# Nanobody variants against a Phenylobacterium DUF2188 protein

The target is a DUF2188 domain-containing protein from Phenylobacterium.

Target sequence: MAQPVQLEIRVRNGAWILQRDGDDVRPYGHADEAVHDAVRLAHDLIHTGQPAEVRLEAAAGKLIEVDLAEPGRVAGADGGEERSAVVPDRSPSA

Starting nanobody, numbered sequentially along the chain: QVQLQESGGGLVQAGGSLRLSCAASGFTFSDFDNGWYRQAPGKEREFVAAILRGGLTIYADSVKGRFTISRDNAKNTVYLQMNSLKPEDTAVYYCAAKAITDGSLIEYWGQGTQVTVSS

Backbone model:
Amino acid sequence: MAQPVQLEIRVRNGAWILQRDGDDVRPYGHADEAVHDAVRLAHDLIHTGQPAEVRLEAAAGKLIEVDLAEPGRVAGADGGEERSAVVPDRSPSA
Amino acid sequence: QVQLQESGGGLVQAGGSLRLSCAASGFTFSDFDNGWYRQAPGKEREFVAAILRGGLTIYADSVKGRFTISRDNAKNTVYLQMNSLKPEDTAVYYCAAKAITDGSLIEYWGQGTQVTVSS
């Protein structure tokens, strides 16, 4: 059975740590940096046929799933019905 | 010195909307991950939504598609737009600001604002 790769972002030792299936991958100074890398890695895995999930520690010991289909918006995207964030898999032609 | 002040709570009928605000003083929101949490009577405080330092947003499954978090850096204020409210959204809503500084997680919390959704 194909289990999803678990990409988890936790606070440890004064850093945001990205973990892959429980193994530390790399530290980050900010949560948004870790989330961006985790989401890109998850999309790459899924593109190759490997299910993947991204989760972020939002409270001590509590992980919240990060939505891969609609990653969060860049601040200032307040204008309309257009997709508010540039999503790599949905980039329109110039 | 550091203070988070929530406002915008109140009583609303199911299906209605409210907009919560959280104004910060003593620090700059744009350097922090900002979030909303809620606590209903007899329940644990739960995550609702966050807007990260770089603007990326994250939502609990129970509010996706109904709630929108946003930040106005010029006003040092974070908002939670709550649409299609349900009685189960009834809770005290808390604003939080979090960052890692000097190897420690720093958390600031507001005092909370009551949201009551009548059926």

All structures and outcomes here are computed predictions, not experimental measurements.

## 1. D33T

With D33T in CDR1 of the starting design, the modelled interface deteriorates sharply. Binder D33 only grazes target W16 and A31, yet the threonine variant cannot be placed reliably on the target. Such light contacts do not explain so large a loss. The starting design remains the current lead.

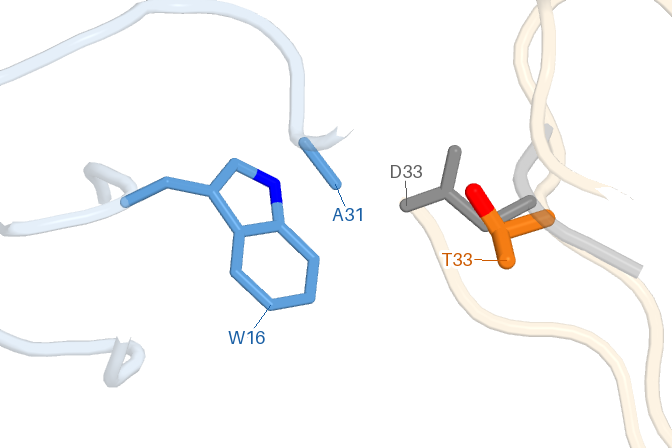
D33T beside target W16 and A31, with the old side chain in gray, the new one in orange and target residues in blue. Each close-up shows one of several predicted models, with close polar atoms joined by dashes; only those that persist from model to model count as bonds in the text.

## 2. L52D and G103Y

This design pairs L52D in CDR2 with G103Y in CDR3, and the modelled interface deteriorates severely. Binder L52 rests against target helix residues A31, D32 and V35, while G103 just reaches target G14. The variant has no dependable binding mode. A carboxylate beside target D32 and a bulky ring replacing glycine are both plausible liabilities, but their effects cannot be separated.

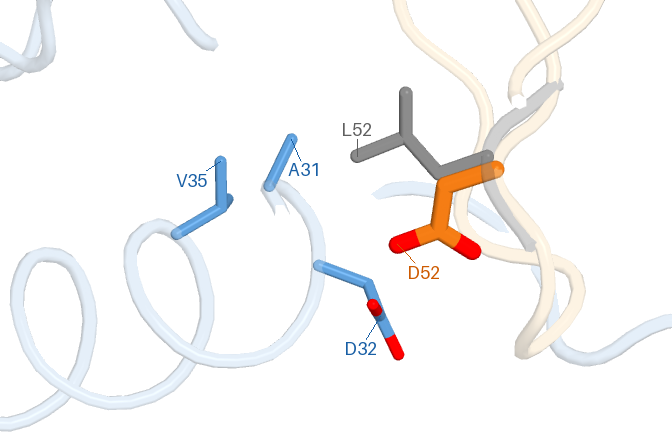
L52D overlaid on the earlier pose, with target A31, D32 and V35.

## 3. G54D

G54D in CDR2 makes the modelled interface deteriorate greatly. The glycine lies at the edge of target D32, and with aspartate in its place the prediction no longer settles on a complex. Repulsion between neighbouring carboxylates is a reasonable inference.

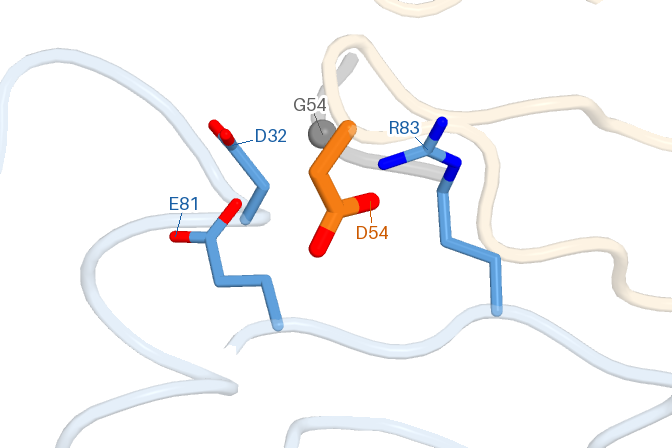
G54D with target D32, E81 and R83.

## 4. L52I and G55L

When CDR2 takes both L52I and G55L, the modelled interface deteriorates markedly. In the current lead, L52 lies on the target helix and G55 skims target R73, V74 and A75. The variant's placement is uncertain. Isoleucine branches closer to the backbone than leucine, and position 55 loses glycine's flexibility, so either substitution could disturb the loop.

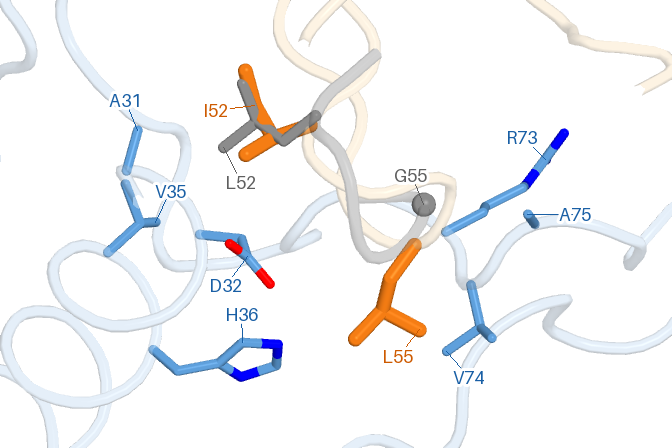
L52I and G55L overlaid on the earlier pose, with target residues including A31, D32, V35 and R73 to A75.

## 5. G54R

G54R leaves the modelled interface about as good as before. The arginine packs against target D32, which glycine only brushed, and the binder shifts. A positive charge beside this acidic residue may offset the cost of added bulk, although no salt bridge appears. The substitution is not carried forward.

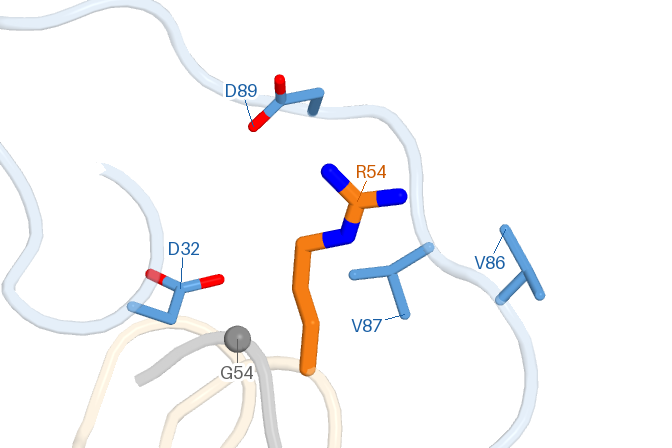
G54R with target D32, V86, V87 and D89.

## 6. T101I

With T101I in CDR3, the modelled interface improves. Neither threonine nor isoleucine holds a lasting contact with the target here. Over in CDR2, however, the backbone of binder G54 gains a hydrogen bond to target D32. The benefit appears indirect, and the contacts do not reveal how it arises. This design becomes the current lead.

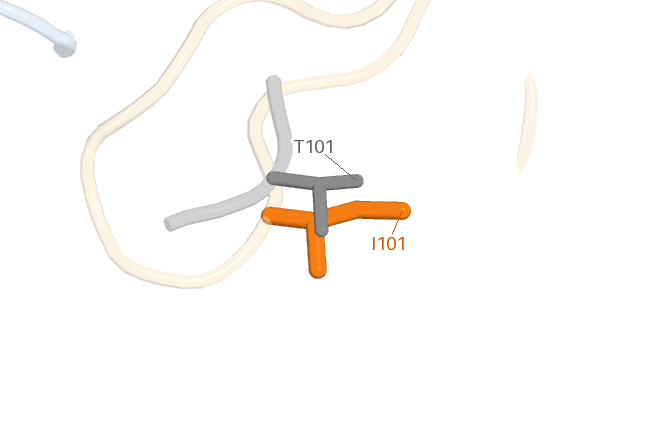
T101I, with no target residue near enough to be drawn.

## 7. S104T

Adding S104T in CDR3 makes no appreciable difference to the quality of the modelled interface. Serine's glancing contact with target G14 disappears, threonine finds no steady partner, and the binder moves. That contact seems to contribute little. The current lead keeps S104.

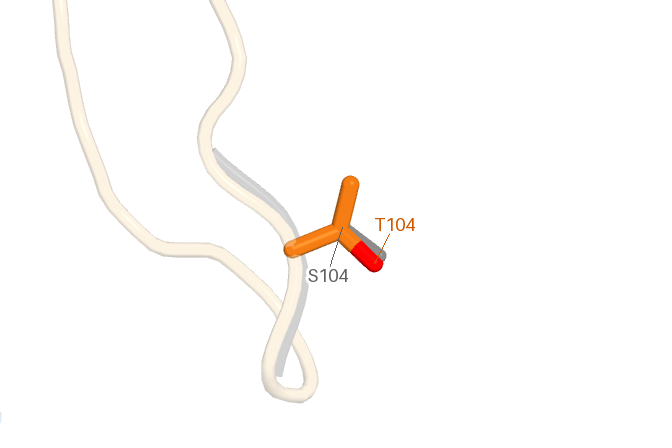
S104T with the old binder overlaid on the new pose and no target residue close enough to show.

## 8. L52F

After L52F in CDR2, the modelled interface deteriorates. In the current lead, the leucine sits against target D32 and L56. Phenylalanine instead meets target A31, V35 and L56, the binder shifts, and the hydrogen bond from its G54 backbone to target D32 is lost. The ring suits the nonpolar surroundings but may be too large to leave CDR2 seated as before.

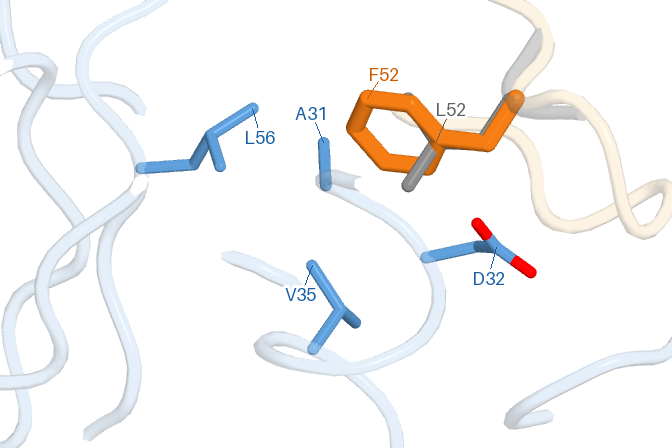
L52F with target A31, D32, V35 and L56, the old binder overlaid on the new pose.

## 9. K98A and G103S

K98A and G103S enter CDR3 together, and the modelled interface deteriorates. Binder K98 donates a hydrogen bond to the backbone of target A58, whereas alanine makes no lasting contact. S103 still grazes target G14 but no longer N13.

In the shifted complex, framework Y37 also loses its hydrogen bond to target A58 and leans on A59 instead, while binder D61 approaches the like-charged target E65. The lost bonds may matter, but the serine could also be responsible.

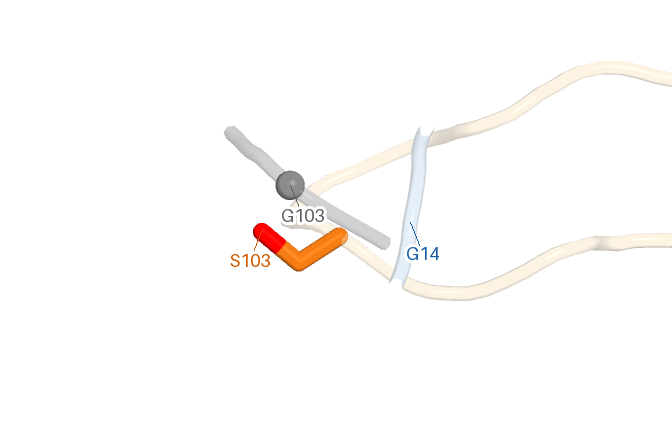
G103S beside target G14.

## 10. G54I

G54I causes the modelled interface to deteriorate steeply. The glycine's backbone hydrogen bond to target D32 gives way to isoleucine packing on that residue. As the binder moves, its L52 leaves target L56 and its D33 comes close to the equally negative target D32. Unlike arginine, isoleucine adds bulk with no compensating charge, which may explain the difference. G54 stays.

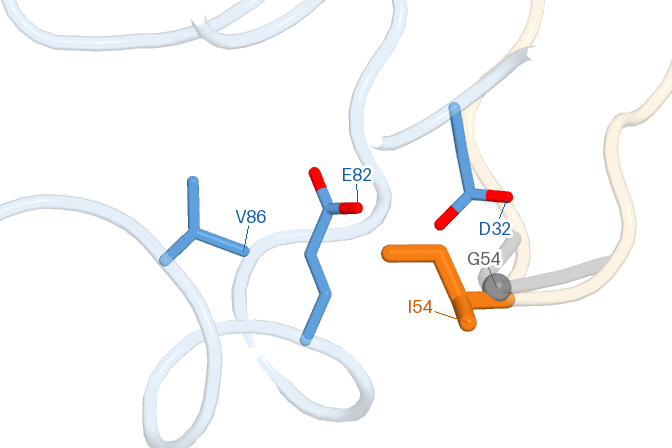
G54I with target D32, E82 and V86, the old binder overlaid on the new pose.

## 11. L52N

With L52N alone, the modelled interface deteriorates heavily. Leucine's packing against target D32 and L56 is replaced by no trustworthy arrangement at all. Asparagine is similar in size but polar, so the position probably needs a hydrophobic surface. That reading also fits the milder loss with phenylalanine.

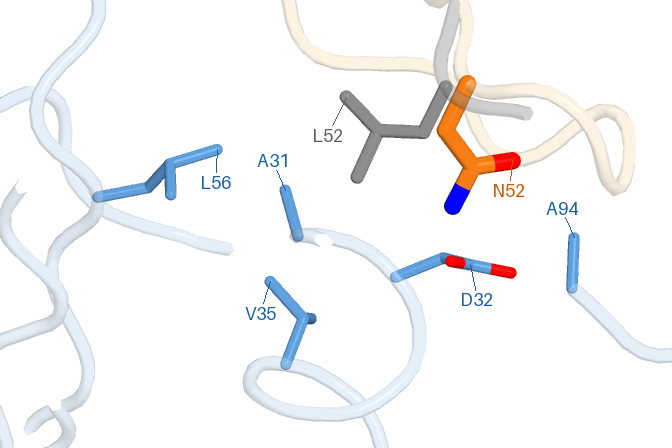
L52N overlaid on the earlier pose, with target A31, D32, V35, L56 and A94.

## 12. G55L and I100K

Combining G55L in CDR2 with I100K in CDR3 makes the modelled interface deteriorate drastically. G55 has no steady partner in the current lead, while I100 nestles against target G14, A15 and W16. No convincing complex emerges for the variant. Lysine would bring a charge onto a largely nonpolar patch, but G55L also features in the large loss of design 4, so the cause remains open.

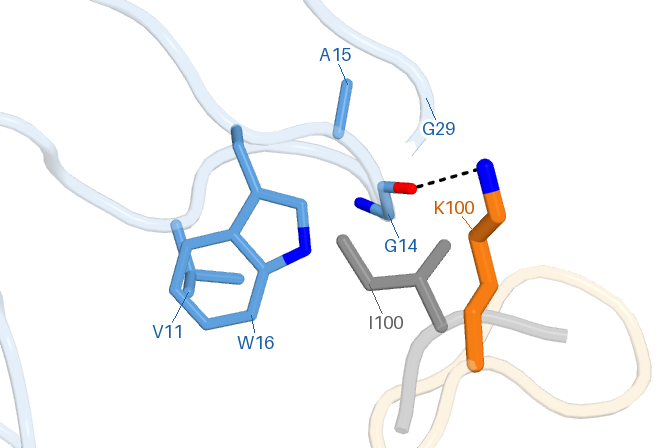
I100K with target V11, G14, A15, W16 and G29.

## 13. I100V

I100V shortens this CDR3 side chain by one carbon, and the modelled interface improves. Valine keeps target G14 and W16 and exchanges A15 for V11, suggesting that the smaller hydrophobic group fits this patch better.

The binder also resettles. Its Y37 moves its hydrogen bond from the backbone of target A58 to that of A59 and packs there, its L52 gains target V35, and its F47 leaves target A58. The current lead now carries T101I and I100V.

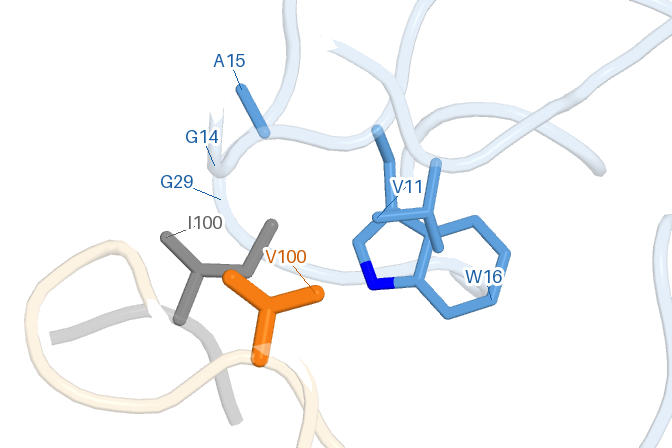
I100V with target V11, G14, A15, W16 and G29.

## 14. D33M and V100I

This design joins D33M in CDR1 to the reversal V100I, and the modelled interface deteriorates. Methionine lies against target W16, which aspartate hardly reached, and isoleucine trades target V11 back for A15. Binder Y37 and F47 return to target A58, and binder I58 gains target L56.

The shift costs binder G54 its hydrogen bond to target D32 and binder K64 its salt bridge with target D67. The result agrees with a preference for valine at 100, leaving methionine's own effect unresolved.

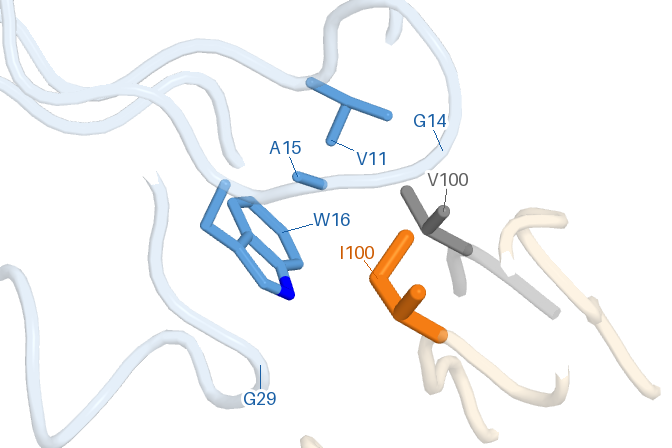
V100I with target V11, G14, A15, W16 and G29.

## 15. E107D

Following E107D in CDR3, the modelled interface deteriorates. Glutamate rests on target A59 and hydrogen-bonds to the backbone of A60, while aspartate holds neither contact. The binder shifts, and its K98 loses a salt bridge with target E57 along with its packing and hydrogen bond at A58. Since the charge is unchanged, reach is probably what matters. E107 is retained.

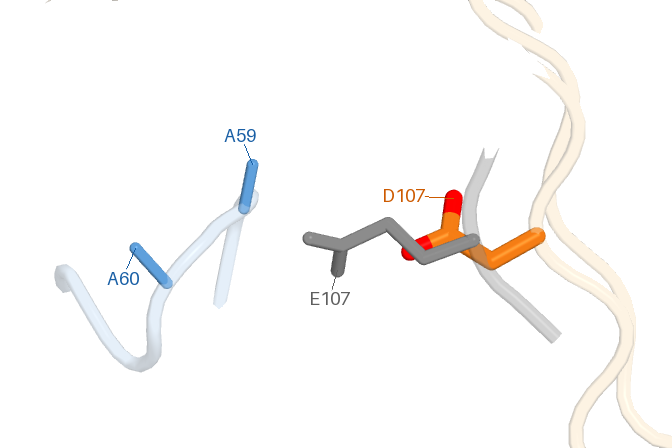
E107D with target A59 and A60.

## 16. N34M and K98M

With N34M in CDR1 and K98M in CDR3, the modelled interface improves. Position 34 has no steady target contact before or after. M98 gives up lysine's salt bridge with target E57 and hydrogen bond to A58, but extends its packing from target W16 and A58 to include E57 and A59.

Elsewhere, binder Y37 gains target K62 and binder L52 swaps target V35 for A31. Binder R53 loses its salt bridges with target D32 and E33, and binder D33 nears target D32. Broader packing may outweigh these electrostatic costs, or M34 may help from within the nanobody. Neither substitution is isolated, and both pass into the current lead.

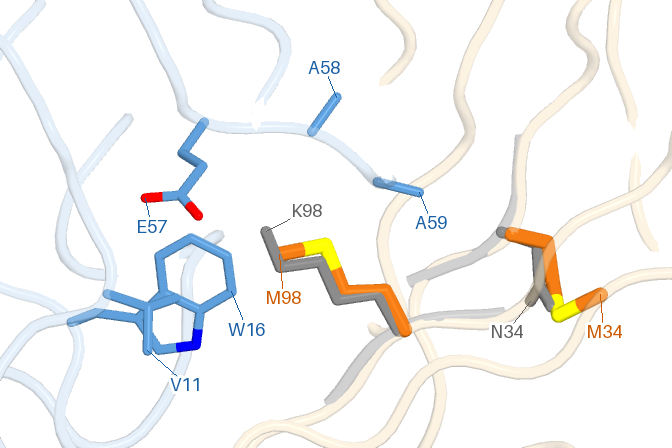
K98M and N34M with target V11, W16, E57, A58 and A59.

## 17. I58N and V100F

I58N in CDR2 accompanies V100F in CDR3, and the modelled interface deteriorates severely. Binder I58 lies against target I64, and V100 against target V11, G14 and W16. The variant cannot be positioned with any certainty. Asparagine puts a polar group at a hydrophobic contact and phenylalanine may overfill the space that suits valine, so either could account for the loss.

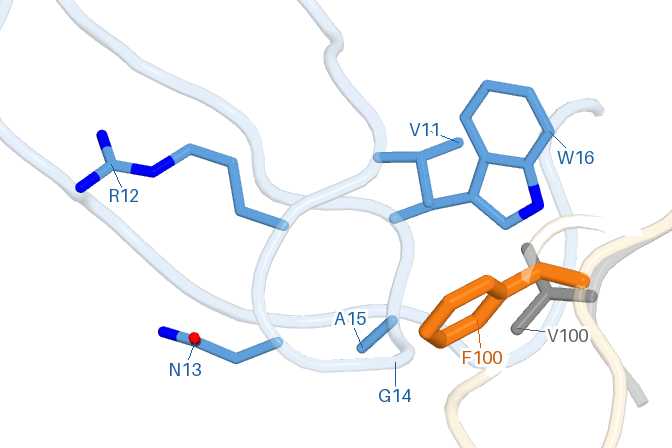
V100F overlaid on the earlier pose, with target V11 through W16.

## 18. G103S

With G103S on its own, the modelled interface deteriorates sharply. Serine, like glycine, only brushes target G14. The binder nevertheless moves, losing Y37's packing on target K62 and G54's hydrogen bond to target D32. The local contact does not explain this, though CDR3 may rely on a backbone shape that glycine adopts more easily. The current lead stands.

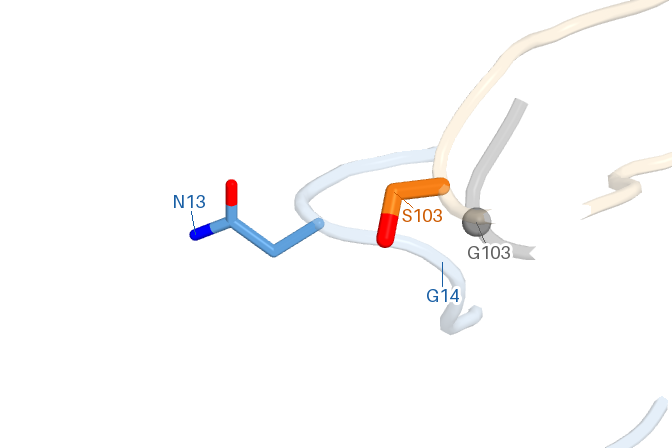
G103S with target N13 and G14, the old binder overlaid on the new pose.

## The final design and what the target favors

Design 16 ranks highest in the series. It carries N34M, K98M, I100V and T101I, and its modelled interface is confidently predicted and greatly improved over the start.

Final sequence: QVQLQESGGGLVQAGGSLRLSCAASGFTFSDFDMGWYRQAPGKEREFVAAILRGGLTIYADSVKGRFTISRDNAKNTVYLQMNSLKPEDTAVYYCAAMAVIDGSLIEYWGQGTQVTVSS

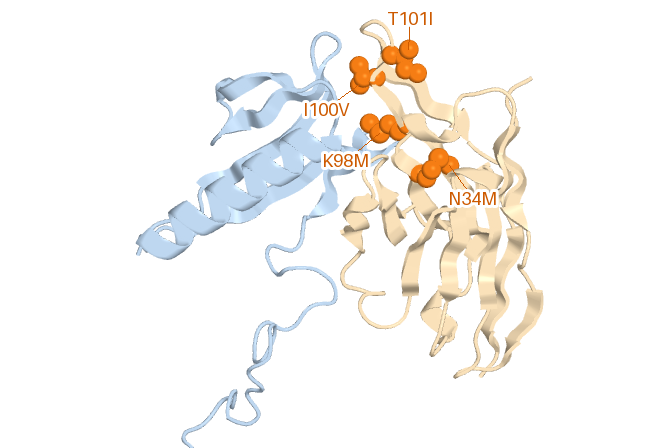
The final complex, with the target in pale blue, the binder in pale orange and side chains that differ from the start as orange spheres.

The predictions favor closely fitted hydrophobic side chains from CDR3 on the target's strands. Binder position 100 does best as a small valine against target V11, G14 and W16, with binder L105 also covering V11. Methionine at 98, tested only alongside M34, spans target W16 and E57 to A59. Position 107 appears to need glutamate's length to reach the backbone of target A60. Isoleucine at 101 is favored without making a steady contact.

At the target helix, the models prefer leucine at binder position 52 and glycine at 54, whose backbone bonds to target D32. Binder R53 engages target H30, and binder L56 covers target V35.

The framework also carries much of the predicted interface. Aromatic Y37 and W109 meet the target around A59, F47 joins CDR2's I58 on target I64, the R45 backbone bonds to target K62, and K64 pairs with target D67.

In the binder, the predictions disfavor polar or bulky aromatic residues at 52, aspartate or isoleucine at 54, threonine at 33, aspartate at 107 and even serine in place of G103. Leucine at 55, asparagine at 58, and lysine or phenylalanine at 100 are also suspect, although they appear only in combined substitutions.